The target is a KTSC domain-containing protein from Gimesia.

Target sequence: MRFRVFRAFSRLFSRKRDIVNYLSVADGIDFQLRDGTVTPGFRWPDVTRIETYKIDLMVYDEVALRFSTSTGRYEILEGHAAFQDCFAELEQQFGLSPEWYFQVMEQAFETNHRVLYQKAGVGSN

Starting minibinder sequence: SELERKYAGLPPAERRRAIRLARYRAPVLGNLEEMLGRARLPEQRERIEEVRRFFVRLAERVLAQFD

Co-folded model of the target and the binder:
Amino acid sequence: MRFRVFRAFSRLFSRKRDIVNYLSVADGIDFQLRDGTVTPGFRWPDVTRIETYKIDLMVYDEVALRFSTSTGRYEILEGHAAFQDCFAELEQQFGLSPEWYFQVMEQAFETNHRVLYQKAGVGSN
Amino acid sequence: SELERKYAGLPPAERRRAIRLARYRAPVLGNLEEMLGRARLPEQRERIEEVRRFFVRLAERVLAQFD
Repeated sequence: MRFRVFRAFSRLFSRKRDIVNYLSVADGIDFQLRDGTVTPGFRWPDVTRIETYKIDLMVYDEVALRFSTSTGRYEILEGHAAFQDCFAELEQQFGLSPEWYFQVMEQAFETNHRVLYQKAGVGSN
Repeated sequence: SELERKYAGLPPAERRRAIRLARYRAPVLGNLEEMLGRARLPEQRERIEEVRRFFVRLAERVLAQFD
């Protein structure tokens, strides 16, 4: 038991740096870590702010979704496994139609930053 | 315009939204083609192609709501 607690504690402290992918699950997002383990991430009710923007990667630009939660801010990129699943989740959980994607994609190589959702009276972390 | 006639049966706010979305499709596809022309690595090209296929399906679904 002491070894299991120590290992869990160590992974928690390095969790954000070790996240290499995001996985869609029934009520939120789980984290895939560099060592291949999957750990609980954030859940849709805990989200306080959603933003979208483009990141210029020189050869192409990439759309990002940034989720602010009580535990931190998490950036899901088009290259992550969960990204396409987020369209259904944003619609179901937040009433956001996929029009935001057309809007952020309108002008190539521009940030096009938008706030898609902000919970009333709550600051983002 | 052709799009204004196509969506004339919609309430004004929905009509404006439908026209805006329909006008975005060609530029977005053009941007994805430009990215494909720049990509030199097979994995980059595969990634951009996956995004393009996803956008085509998404645009078809979204715009069909206004038919």

All structures and binding effects here are computed predictions that would need confirming by experiment.

What does V28I do in the binder's second helix? The mutant is predicted to bind far better than the start. Valine rests against the target's M105, while isoleucine, one carbon larger, also reaches F102 and E106, probably filling that patch more completely. The binder's M35 also takes over from its R38 in contacting the target's F109. This mutant becomes the incumbent, the design on which further edits are made.

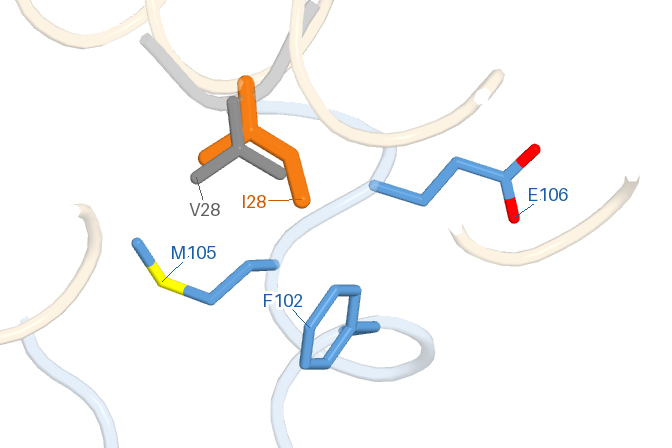
V28I, with the old side chain in gray, the new one in orange, and the target's F102, M105 and E106 in blue. Throughout, dashed lines are the polar contacts of just the one model drawn; the text follows the consensus of the predictions, so the two can differ.

How does R57K, which swaps one positive side chain for another in the third helix, compare? It is expected to be a far weaker binder than the incumbent. Arginine only grazes the target's Q84, yet the lysine mutant cannot be reliably placed on the target. So slight a contact does not explain the loss.

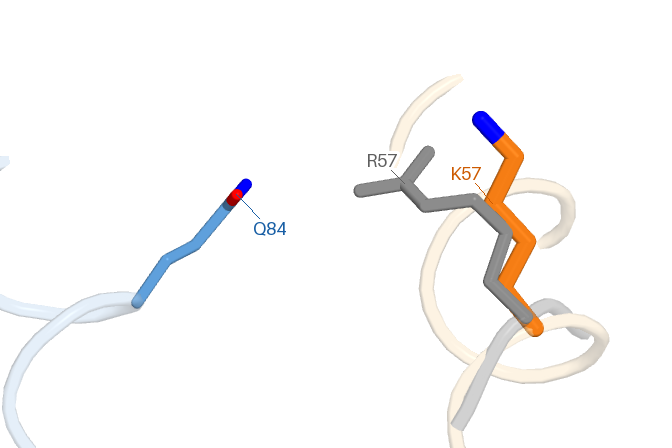
R57K beside the target's Q84.

What about P27A, in the second helix? This mutant is predicted to bind better, and the edit is kept. Proline has no stable contact with the target, and alanine just brushes its E106. Elsewhere, the binder's R17 gains a salt bridge to the target's E99, while the binder's L32 loses contact with M105. Proline lacks the backbone hydrogen that helical bonding uses, so the benefit may come from a more regular helix.

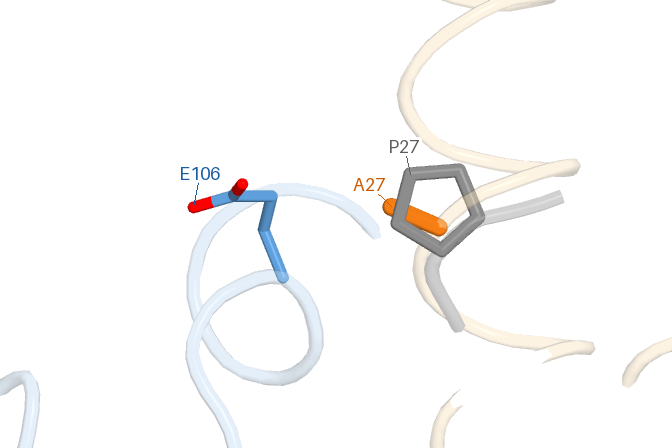
P27A next to the target's E106.

What happens when F54L puts leucine in the third helix? The mutant is predicted to bind far worse. Phenylalanine lies against the target's Q84, F87 and Y101, whereas leucine keeps Q84 and F87 but trades Y101 for F83. A new salt bridge from the binder's R20 to the target's E99 does not compensate. A broad, flat ring seems to suit this largely aromatic patch.

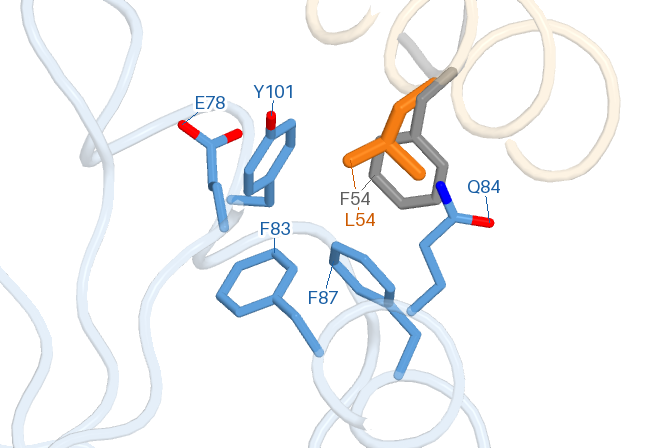
F54L among the target's E78, F83, Q84, F87 and Y101.

And F54V, at the same position? It too is expected to be a far weaker binder than the incumbent. The short valine retains only the target's Q84, reaching neither F87 nor Y101. Both replacements lose Y101, which suggests that phenylalanine's reach across the patch matters.

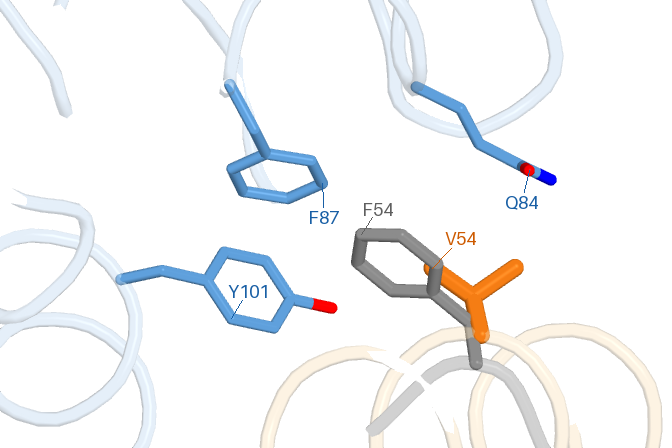
F54V with the target's Q84, F87 and Y101.

How does L21W fare in the second helix? Predicted binding is far worse. Tryptophan meets the same target residues as leucine, E99 and F102, but the salt bridge from the binder's R17 to E99 disappears. The bulky indole may crowd this corner while finding no new partner.

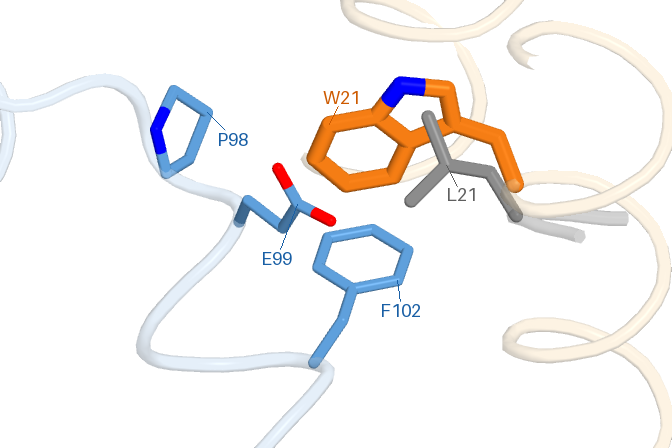
L21W near the target's P98, E99 and F102.

What does A39Y do in the loop between the second and third helices? The mutant is expected to be a far weaker binder. Alanine makes only glancing contact with the target's V59, and with tyrosine there is no dependable model of the complex. A large ring may not fit where the binder's loop approaches the target's.

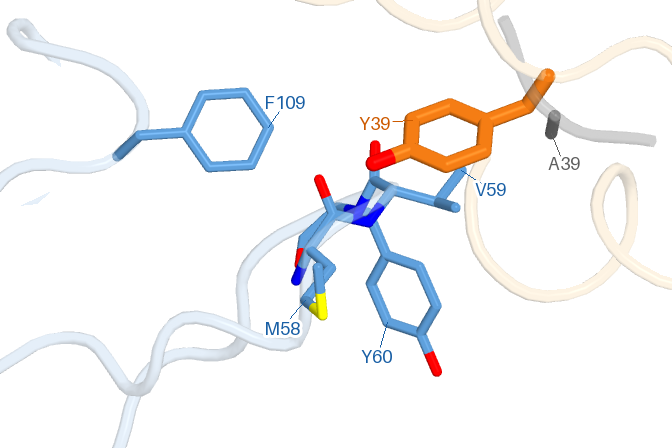
A39Y overlaid on the incumbent's pose, with the target's M58, V59, Y60 and F109.

What comes of Y24A, which removes a ring from the second helix? This mutant is predicted to bind better and becomes the incumbent, carrying Y24A/P27A/V28I. Alanine sits against the target's F102 and E106, just as tyrosine does, so the contacts alone do not explain the gain. Possibly the smaller side chain lets the helix settle more comfortably against the target's helix.

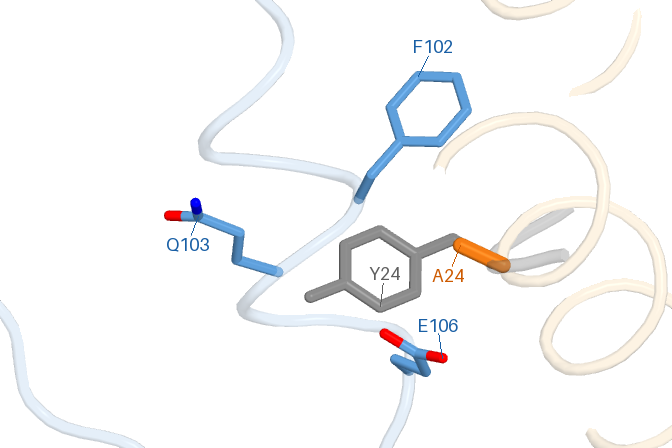
Y24A facing the target's F102, Q103 and E106.

How does that position respond to A24Q? Predicted binding is about the same, so alanine stays. Glutamine keeps the contacts with the target's F102 and E106 and adds a hydrogen bond to E106. That bond may only repay the cost of taking a flexible polar side chain out of water and holding it still.

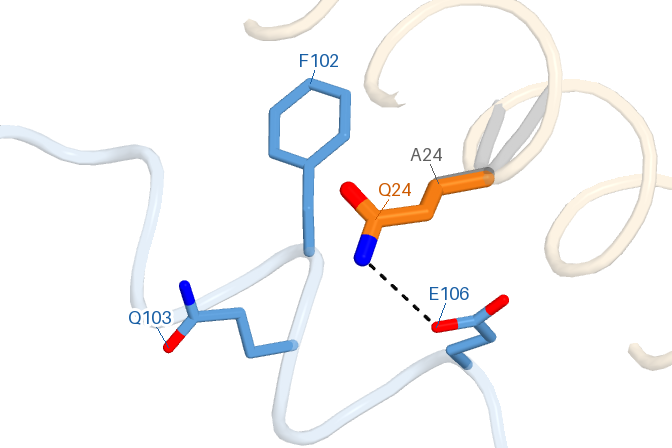
A24Q alongside the target's F102, Q103 and E106.

What is the effect of I48V in the third helix? The mutant is predicted to bind about as well as the incumbent, which is retained. Isoleucine and valine both lean on the target's Y60. Either branched, nonpolar side chain appears to give that ring enough surface.

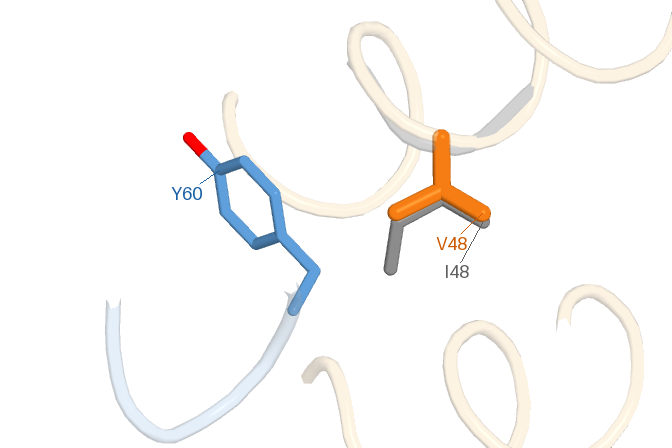
I48V against the target's Y60.

What if E50K reverses a charge in the same helix? Expected binding is essentially unchanged, and the edit is left out. Glutamate skims the target's Q84, while lysine skims E78, G79 and H80 as well. These contacts are all marginal, which may be why the charge matters little, even near the acidic E78.

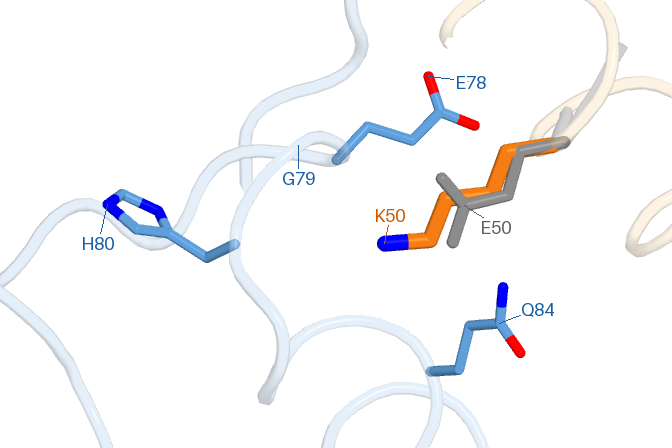
E50K near the target's E78, G79, H80 and Q84.

How about R47A, a turn earlier in that helix? It is predicted to bind about equally well, and the incumbent stands. Arginine lies along the target's Y60, forms a salt bridge with E62 and donates a hydrogen bond to the backbone of E78. Alanine keeps only the Y60 contact. The polar links apparently add little overall, perhaps because water serves those groups nearly as well.

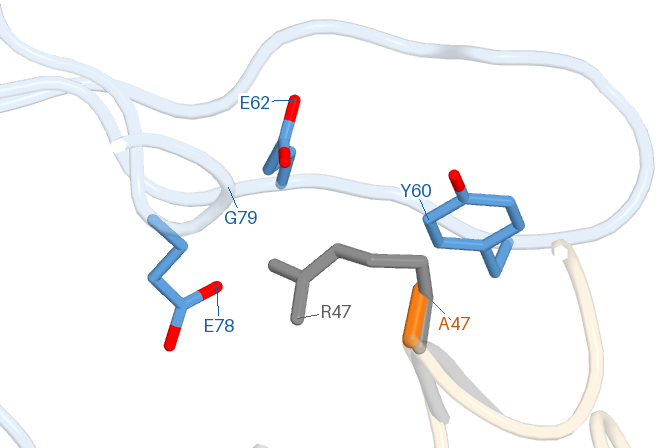
R47A with the target's Y60, E62, E78 and G79.

Back in the binder's loop, what does A39L do? The mutant is predicted to bind far worse. Alanine's light touch on the target's V59 gives way to a complex that cannot be modelled with confidence. With both leucine and tyrosine faring badly, size is the likely problem, whether it crowds the target or distorts the loop itself.

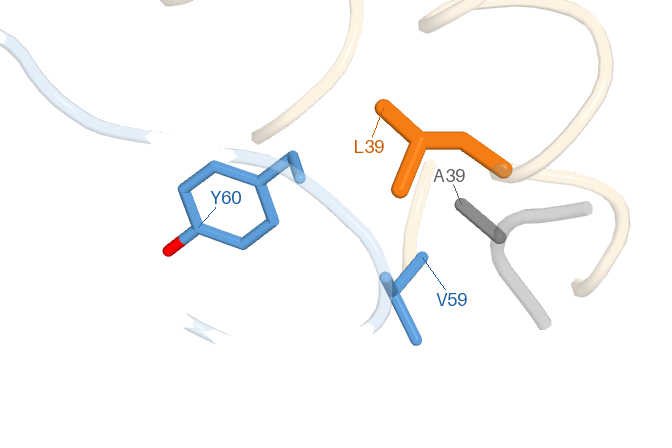
A39L overlaid on the incumbent's pose, with the target's V59 and Y60.

What follows from L58F in the third helix? This is expected to be a weaker binder. Both side chains nestle among the target's F87, P98, Y101 and F102. With phenylalanine, however, the binder's R61 loses its salt bridge to the target's E91, and the binder's R47 loses its bond to the E78 backbone. Since R47A gives up that bond harmlessly, the losses may be signs of a larger ring nudging the helix out of place.

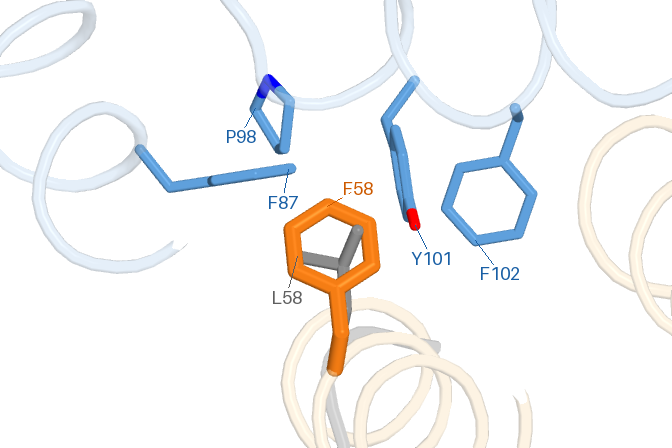
L58F among the target's F87, P98, Y101 and F102.

How does R38G, at the end of the second helix, turn out? Predicted binding stays about level, and the edit is not adopted. Arginine hydrogen-bonds to the backbone of the target's V59, while glycine makes only faint contact with that residue. This polar link also seems dispensable.

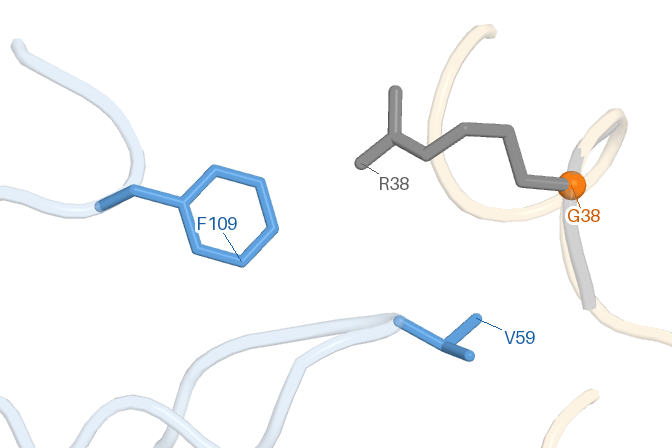
R38G beside the target's V59 and F109.

What does I48Y do in the third helix? The mutant is predicted to bind worse. Tyrosine still meets the target's Y60, but the binder's M35 loses that ring, and its V51 loses the target's E78. The binder's R47 now rests against E62 and E78 but drops its hydrogen bond to the E78 backbone. As valine is tolerated here, tyrosine's bulk probably disturbs the packing around Y60.

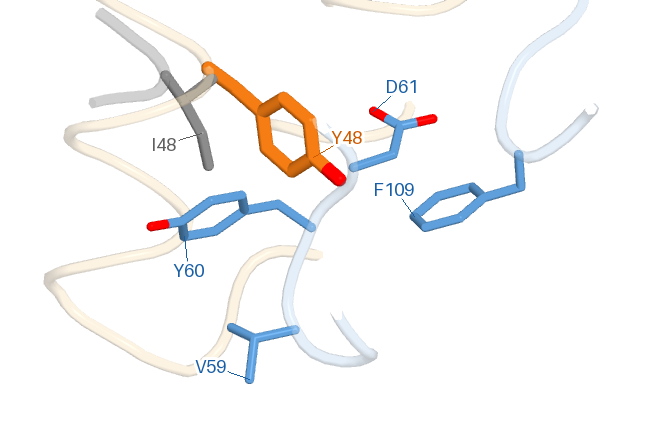
I48Y with the target's V59, Y60, D61 and F109.

The best design overall carries Y24A/P27A/V28I. It is predicted to bind far better than the start, and its interface is modelled with confidence.

Final sequence: SELERKYAGLPPAERRRAIRLARARAAILGNLEEMLGRARLPEQRERIEEVRRFFVRLAERVLAQFD

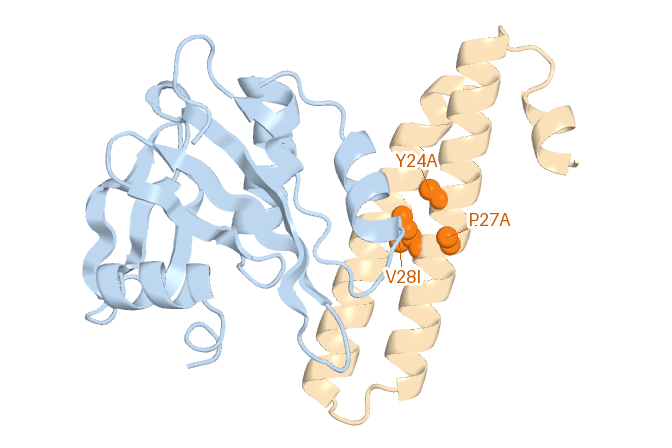
The whole final complex, with the target in pale blue, the binder in pale orange and the Y24A/P27A/V28I side chains as orange spheres.

Against this target, the predictions favor closely fitted nonpolar side chains on two helices, covering the target's F87, P98, Y101, F102 and M105. On the binder, that means isoleucine over valine at 28, phenylalanine over smaller aliphatic residues at 54, and leucine at 21 and 58, with F55, A59 and V62 completing the surface. Alanine is preferred to proline at 27, and alanine or glutamine serves at 24. Beside the target's Y60, the binder does well with isoleucine or valine at 48 and a small alanine at 39.

The polar contacts of the binder's R38 and R47 can each be given up at little predicted cost, and position 50 accepts either charge. R57, however, is strongly favored over lysine, for reasons its contacts do not reveal. Above all, the predictions favor avoiding extra bulk where a smaller side chain already fits: aromatic rings at 21, 24, 48 and 58, and large residues at 39.